# Nanobody substitutions against a YecA family protein

The target is a YecA family protein: MSFAEKLSRLQAFLDADDLHEEALDYVATHGYLTALSICPEQVPEREWIDALFAEPPHYRSDEERQEIETSLEQLKAHITRVLASDEDLELPCDLDLGDEPDDSDLRGWCIGFMEGVFLREEVWFEQAEEEVSELLLPIMVGSGLFDEQPEFDEIARDRHLVDDMVAQIPDLLTNLFLLCQAPEEKPALLKPRTH

The starting nanobody, numbered sequentially along its chain: DVQLVESGGGLVQPGGSLRLSCAASGFSISDYAMGWFRQAPGKEREFIGAISQSGVFTFYAVSEWGRFTISRDNSKNTLYLQMNSLRPEDTAVYYCAAQRNFKSEGEEKYVYWGQGTLVTVSS

Predicted complex (target, then binder):
Amino acid sequence: MSFAEKLSRLQAFLDADDLHEEALDYVATHGYLTALSICPEQVPEREWIDALFAEPPHYRSDEERQEIETSLEQLKAHITRVLASDEDLELPCDLDLGDEPDDSDLRGWCIGFMEGVFLREEVWFEQAEEEVSELLLPIMVGSGLFDEQPEFDEIARDRHLVDDMVAQIPDLLTNLFLLCQAPEEKPALLKPRTH
Amino acid sequence: DVQLVESGGGLVQPGGSLRLSCAASGFSISDYAMGWFRQAPGKEREFIGAISQSGVFTFYAVSEWGRFTISRDNSKNTLYLQMNSLRPEDTAVYYCAAQRNFKSEGEEKYVYWGQGTLVTVSS
Repeated sequence: MSFAEKLSRLQAFLDADDLHEEALDYVATHGYLTALSICPEQVPEREWIDALFAEPPHYRSDEERQEIETSLEQLKAHITRVLASDEDLELPCDLDLGDEPDDSDLRGWCIGFMEGVFLREEVWFEQAEEEVSELLLPIMVGSGLFDEQPEFDEIARDRHLVDDMVAQIPDLLTNLFLLCQAPEEKPALLKPRTH
Repeated sequence: DVQLVESGGGLVQPGGSLRLSCAASGFSISDYAMGWFRQAPGKEREFIGAISQSGVFTFYAVSEWGRFTISRDNSKNTLYLQMNSLRPEDTAVYYCAAQRNFKSEGEEKYVYWGQGTLVTVSS
């Protein structure tokens, strides 16, 4: 079975009506896995799969469960590989919130990404807080989760600014990956070993 | 024996301040996003604000900007609400609650609730 066929079956499974209300659909799952790929700390597979579904799905067989979970890991590995390359990651949605932002796939993608951030909130900001905050801002804006907060209210009311910010997301993901996955303390090689 | 217990309510004059506490037992709040709600007599329960699992993210209802501050101390298993510049309209029963996912202001997303503490703002 090709990778494309595996993703098509994964999407059909995740977008089915019989999953838990809080389970992530395919587009949101892609955002979620992108955040997990960038995260400075690797979240164990069992933990992030359990959080993705909120409650275990009713699989038709153990073979279906194994197929779905393998496809999820393979999608995450693919995202990691693209982020580590010179290519921009292609999102499974238009980079546009459309006329009905709350219904847009891009909003769903951004919400999924933030679910990944929430799993390991502090590690994202430990070493480069200001830079990470700036790079996350377009995704936070795209998610709409923060629109009623004082810092975001003026931005949320300016649709032209919002559109410009969300259009930058593919570039921002590469920069986030480099920042969060790069060694921050290389100059420590010049210090005497004290341990 | 999961339990959330609010305290610190009482009578306060307009313009005053009050700090509410919410102590959890039977579970660790570090695994949950936490929220504050209130219900005035004859009104529906309304969202005040929420705080993420580690406290990195806070959210407030627009009406509460600048007056209320939510904080948490996971080592003490306790959630706090600092209320300043209180008005008679703030008179209500205040509830803390826990949710599994930090996605929504909706009451239906909160799985554990306290019994409430009464705050009365009156001269």

All structures here are computer models, and the effects on binding are predicted from them rather than measured.

## The CDR2 loop

What does S54A do? The binder's Ser54 hydrogen-bonds through its backbone to target Glu121 and rests against Glu122. With alanine, predicted affinity rises sharply, and this design becomes the current lead. Ala54 keeps the backbone bond and lies against both glutamates. A small nonpolar side chain probably fits well beside this helix, since even glutamate offers a nonpolar stem to lean on.

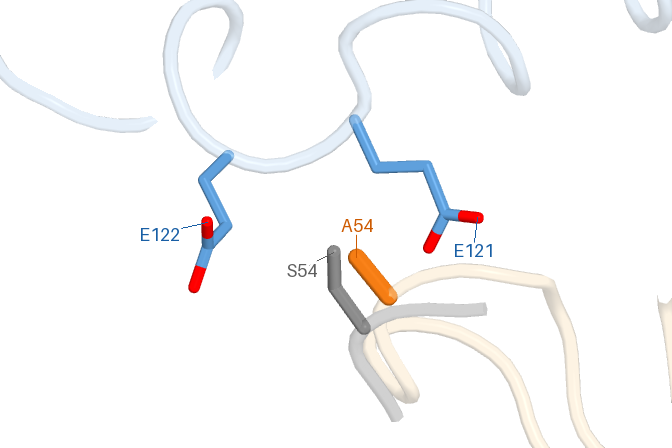
S54A beside target Glu121 and Glu122, with the old side chain in gray, the new one in orange and target residues in blue. Dashes in these pictures mark polar contacts in a single prediction; the discussion ignores those that don't recur across predictions.

How does Q53Y/F57Y/F59W fare? The binder's Gln53 makes a backbone hydrogen bond to target Glu121. Its Phe57 sits in a largely hydrophobic target patch including Phe118, Phe125, Met140 and Phe146, and its Phe59 touches target Phe146 and Gln149. The combination is predicted to diminish binding greatly and is dropped. The nanobody cannot be placed reliably, so its contacts are unknown. Added bulk or polarity may be responsible, but no single substitution can be blamed.

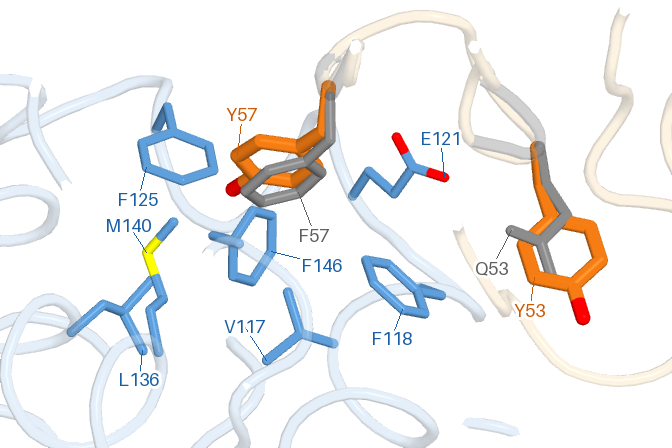
F57Y and Q53Y overlaid on the earlier design's pose, near target Phe118, Glu121, Phe125 and Phe146.

## The CDR3 loop

What happens with F102W? The binder's Phe102 leans on target Phe118. Predicted affinity holds about level, and the current lead stays. Trp102 keeps that contact, reaches target Leu145 and hydrogen-bonds to its backbone, while the binder's Lys103 and Lys109 lose salt bridges to target Glu22. The gains and losses may cancel.

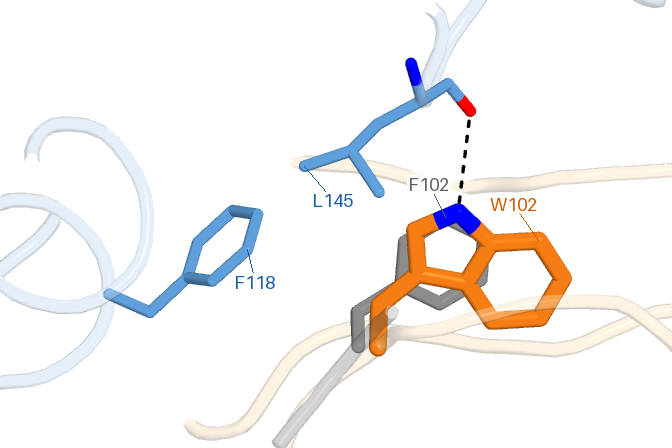
F102W with target Phe118 and Leu145.

What is the effect of N101R? The binder's Asn101 lies against target Glu115. Arginine is predicted to boost binding and joins S54A in the current lead. Arg101 forms a salt bridge with Glu115, touches target Leu24, and hydrogen-bonds to the target backbone at Glu22, Ala51 and Leu52. Its neighbor Arg100 gains a salt bridge to target Glu55, although two binder lysines lose theirs. Arginine's long reach and branched, positive tip probably suit this cluster of acidic groups and backbone oxygens.

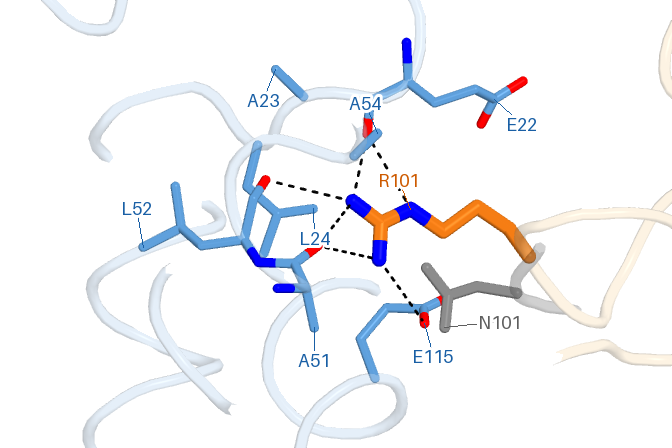
N101R among target Glu22, Leu24, Ala51, Leu52 and Glu115.

How does R101K compare? The binder's Arg101 links target Glu115 to the backbone at Glu22, Ala51 and Leu52. Predicted affinity falls, so arginine stays. Lysine preserves the salt bridge but loses the hydrogen bond to Leu52 and the contact with target Leu24. Positive charge alone seems not to replace arginine's broad array of hydrogen-bond donors.

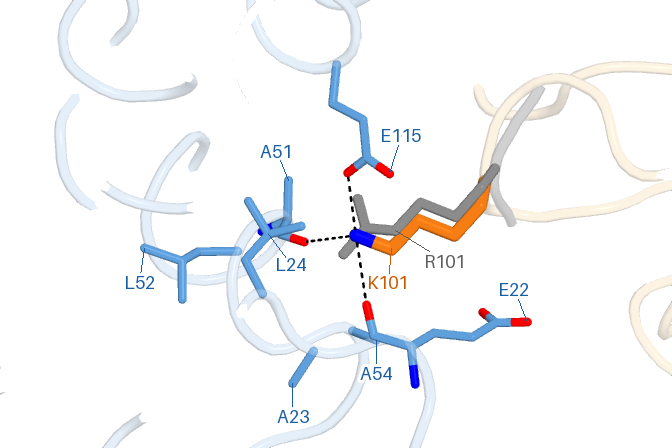
R101K near target Glu22, Leu24, Ala51, Leu52 and Glu115.

What about R101K/K103Y/E105Y? Alongside Arg101 and its network, this alters the binder's Lys103, which has no stable partner, and Glu105, which sits near the similarly charged target Glu148. The design is predicted to diminish binding and is set aside. Tyr103 meets target Ile111, and Tyr105 hydrogen-bonds to Glu148. Lys101 keeps the bonds to the target backbone but lacks the salt bridge. Losing arginine is a plausible cause, given R101K alone, and the tyrosines' own effects remain unclear.

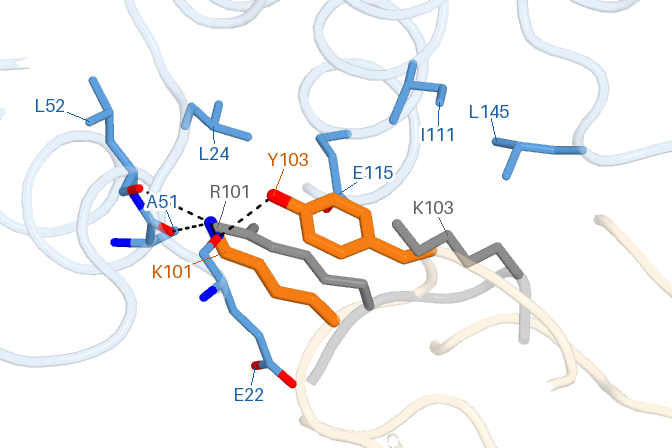
R101K and K103Y with target residues including Glu22, Ile111, Glu115 and Leu145.

## Both loops around target Glu115 and Phe118

What follows from Q53R/F57L/S104G? The binder's Gln53 bonds through its backbone to target Glu121, its Phe57 spans the hydrophobic patch, and its Ser104 makes no lasting contact. Predicted affinity rises, and all three substitutions enter the current lead. Arg53 keeps the backbone bond, adds a salt bridge to target Glu115 and lies along Phe118. Leu57 covers less of the patch, touching target Phe118 and Phe125, while Gly104 grazes target Leu145 and Glu148. The binder's Glu105 gains a backbone hydrogen bond to Glu148. The added charge pairing and a more flexible CDR3 may both help, but their contributions cannot be separated.

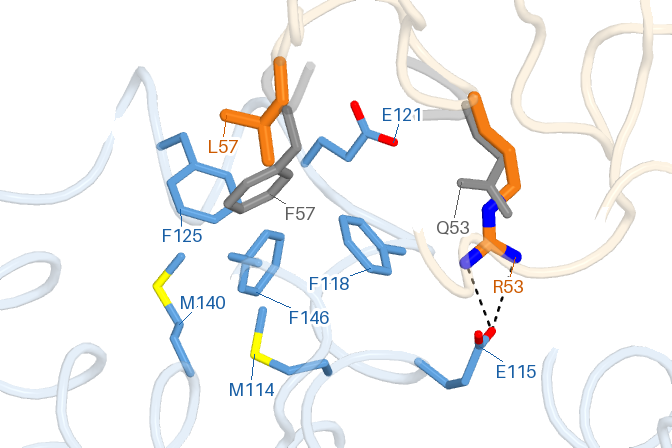
F57L and Q53R facing target Glu115, Phe118, Glu121 and Phe125.

How does the interface respond to R101Y? The binder's Arg101 pairs with target Glu115, touches Leu24 and bonds to the nearby backbone. Predicted affinity falls steeply, and the current lead stands. Tyr101 merely rests against Glu115, and the binder's Arg53 loses its salt bridge there too. A rigid, neutral ring apparently cannot reproduce arginine's polar network.

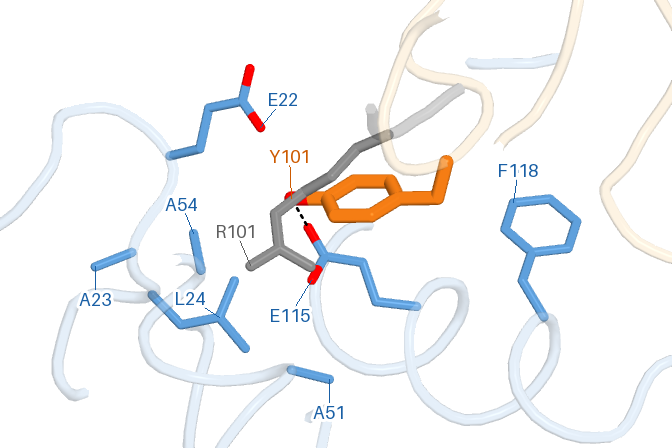
R101Y near target Glu22, Ala51, Glu115 and Phe118.

What does A54S/R101I/E105L do? The binder's Ala54 sits against target Glu121, its Arg101 holds the network around target Glu115, and its Glu105 hydrogen-bonds to target Glu148 and Gln149. A large fall in predicted affinity rules this design out. Ser54 adds a hydrogen bond to Glu121, but Ile101 only touches target Ala51 and Glu115, and Leu105 meets Glu148 without bonding to it. The loss of polar contacts in CDR3 is a likely cause, though all three substitutions may contribute.

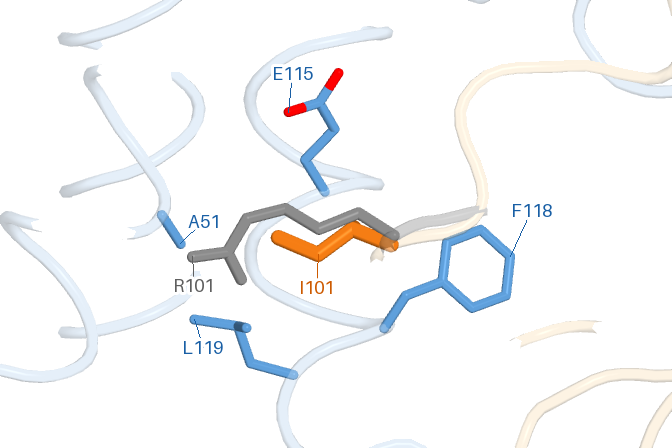
R101I near target Ala51, Glu115, Phe118 and Leu119, with the old binder overlaid on the new pose.

Where does K103I leave the design? In the current lead, Lys103 forms a salt bridge with target Glu22. Isoleucine is predicted to diminish binding and is not kept. It only brushes target Ile111 and Leu145, and the binder's Phe102 and Glu105 also give up contacts. Such light nonpolar contact probably does not repay these losses.

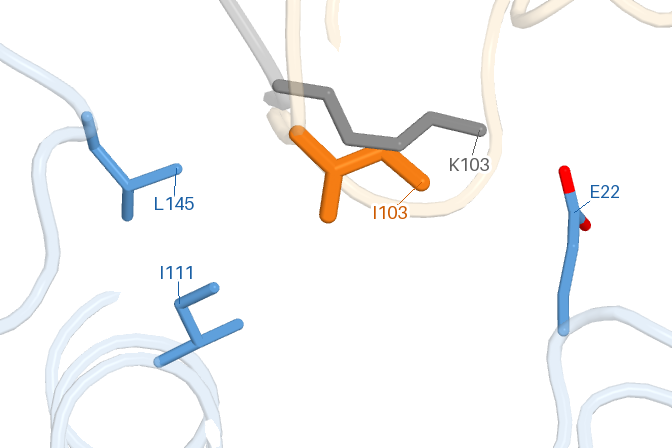
K103I with target Glu22, Ile111 and Leu145.

And R101L? The binder's Arg101 ties target Glu115 to the backbone at Glu22, Ala51 and Leu52. Predicted affinity falls, so arginine remains. Leu101 settles against target Glu115, Phe118 and Leu119, but the hydrogen bonds vanish, as do the salt bridges from binder positions 53 and 101. Hydrophobic contact appears to be an incomplete substitute.

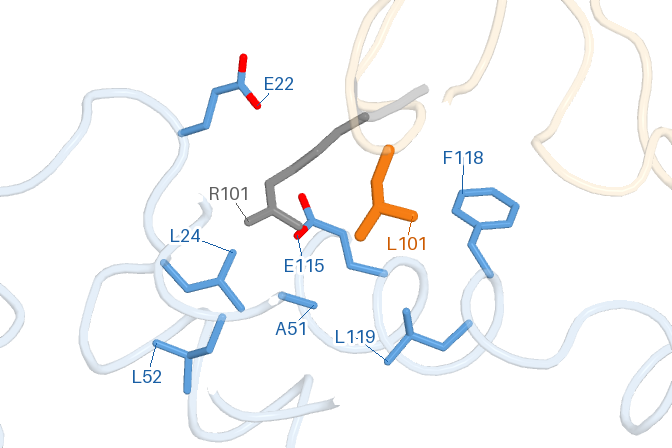
R101L among target Glu22, Ala51, Glu115, Phe118 and Leu119.

## Contacts near target Glu148 and Glu121

What comes of E105N? The binder's Glu105 lies close to the negative charge of target Glu148, bonds to that residue through its own backbone, and hydrogen-bonds to target Gln149. The substitution is predicted to diminish binding and is left out. Asn105 retains only the backbone bond. The longer glutamate's contacts may be worth more than any relief from charge repulsion.

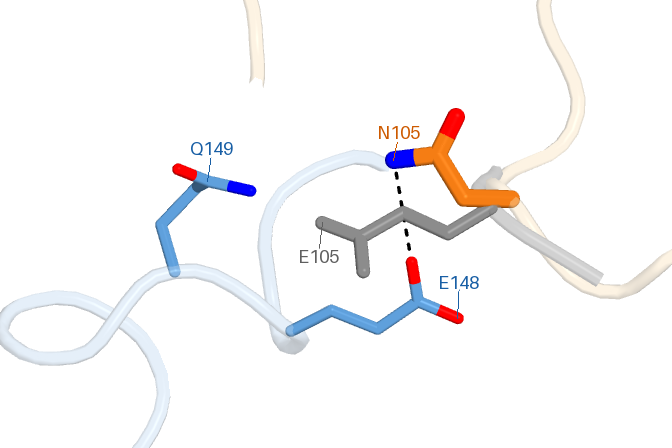
E105N beside target Glu148 and Gln149.

How does F59M fare? The binder's Phe59 rests on target Phe146 and Gln149. Predicted affinity is essentially unchanged, and the current lead keeps phenylalanine. Met59 holds both contacts and adds target Leu145, while contacts elsewhere shift and the binder's Arg53 loses its salt bridge. A flexible hydrophobic chain seems to serve about as well as a ring here.

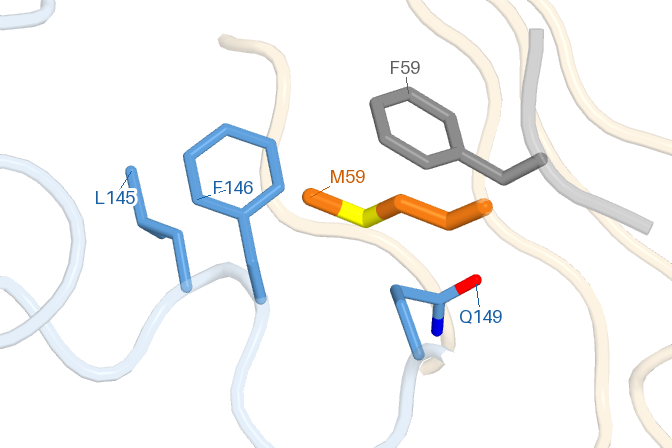
F59M against target Leu145, Phe146 and Gln149.

What is the effect of A54N? The binder's Ala54 touches target Glu121 and bonds to it through the backbone. Predicted affinity falls, and alanine is retained. Asn54 keeps the bond but loses the close fit, suggesting that a larger, polar group sits poorly against this helix.

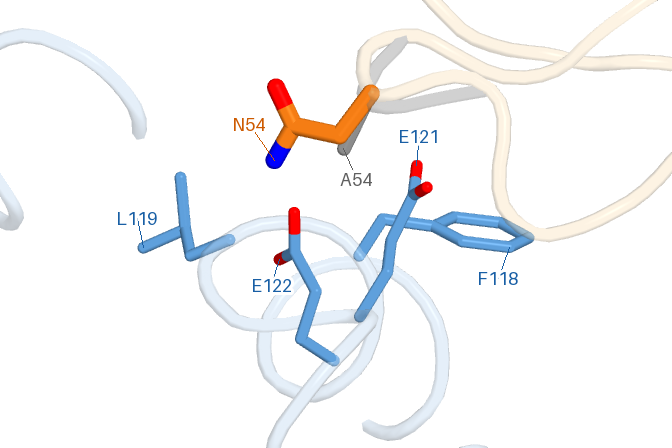
A54N near target Phe118, Leu119, Glu121 and Glu122.

What happens with V56H? The binder's Val56 nestles among target Glu121, Glu122, Phe125 and Glu126, with a backbone hydrogen bond to Glu121. Histidine is predicted to diminish binding, so valine stays. His56 has the same partners, and the binder's Gly55 even gains a backbone bond to Glu121. The contacts do not explain this result.

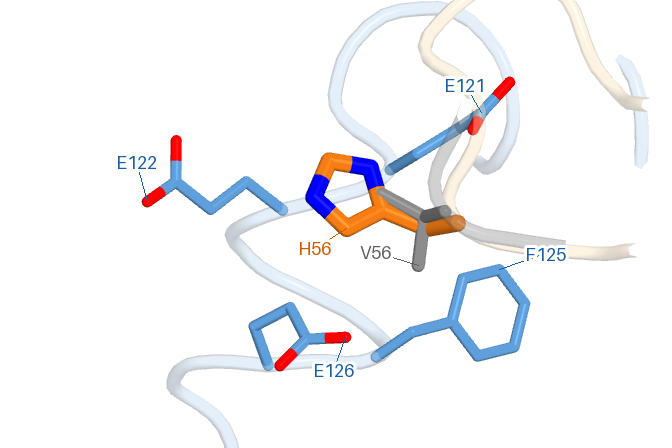
V56H among target Glu121, Glu122, Phe125 and Glu126.

How does G104L compare? The binder's Gly104 makes only glancing contact with target Leu145 and Glu148. Predicted affinity falls, leaving the current lead in place. Leu104 reaches target Phe146, Glu148 and Gln149, and some other CDR3 contacts appear, but its neighbor Lys103 loses its salt bridge and Glu105 its hydrogen bonds. Making room for leucine may shift the loop at their expense.

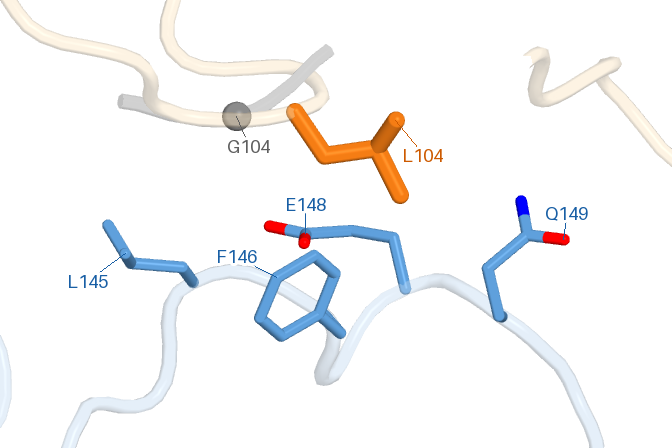
G104L with target Leu145, Phe146, Glu148 and Gln149.

What does A54S do on its own? The binder's Ala54 lies against target Glu121 and makes a backbone bond to it. Serine is predicted to diminish binding and is not adopted. It adds a hydrogen bond to Glu121, but the snug contact goes, along with backbone bonds to that residue from the binder's Arg53 and Val56. The hydroxyl may disturb how the whole loop sits.

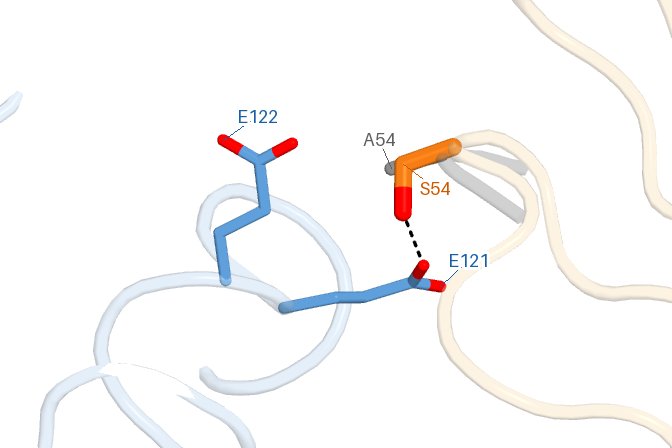
A54S beside target Glu121 and Glu122.

## The whole interface

The best design overall carries Q53R/S54A/F57L/N101R/S104G. Its interface is modelled with confidence, and its predicted affinity is far above that of the start.

Its sequence is: DVQLVESGGGLVQPGGSLRLSCAASGFSISDYAMGWFRQAPGKEREFIGAISRAGVLTFYAVSEWGRFTISRDNSKNTLYLQMNSLRPEDTAVYYCAAQRRFKGEGEEKYVYWGQGTLVTVSS

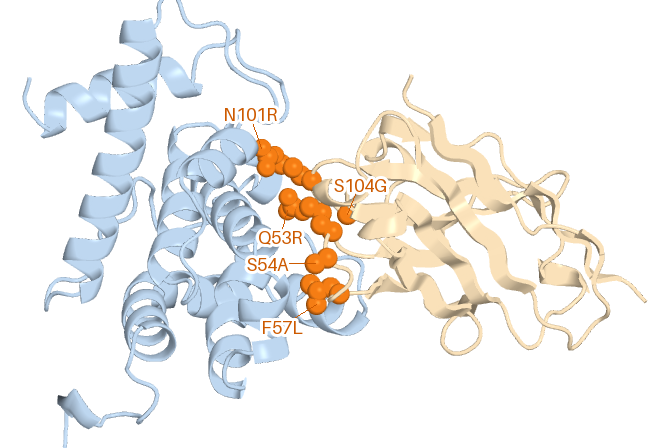
The final complex, with the target in pale blue, the binder in pale orange and side chains that differ from the start as orange spheres.

What does this target want from a binder? The predictions favor positive side chains facing its acidic Glu22, Glu55 and Glu115. The clearest case is arginine at binder position 101, which combines a salt bridge with hydrogen bonds to the target backbone. The binder's Arg100, Lys103 and Arg53 supply further charge pairs, although Arg53 is assessed only alongside other substitutions.

In CDR2, the predictions favor compact, nonpolar Ala54 and Val56, with the loop's backbone bonded to target Glu121. Hydrophobic side chains at binder positions 57, 59 and 102 cover target Phe118, Phe125, Leu145 and Phe146, with methionine tolerated at 59 and tryptophan at 102. Beside target Glu148 and Gln149, the favored binder residues are Gly104 and Glu105.

The predictions argue against replacing the binder's Arg101, even with lysine, and against polar side chains at 54, histidine at 56, isoleucine at 103, bulk at 104, or larger aromatics at 53, 57 and 59 together. In these models, a new contact often fails to pay when it disrupts the hydrogen bonds and salt bridges around it.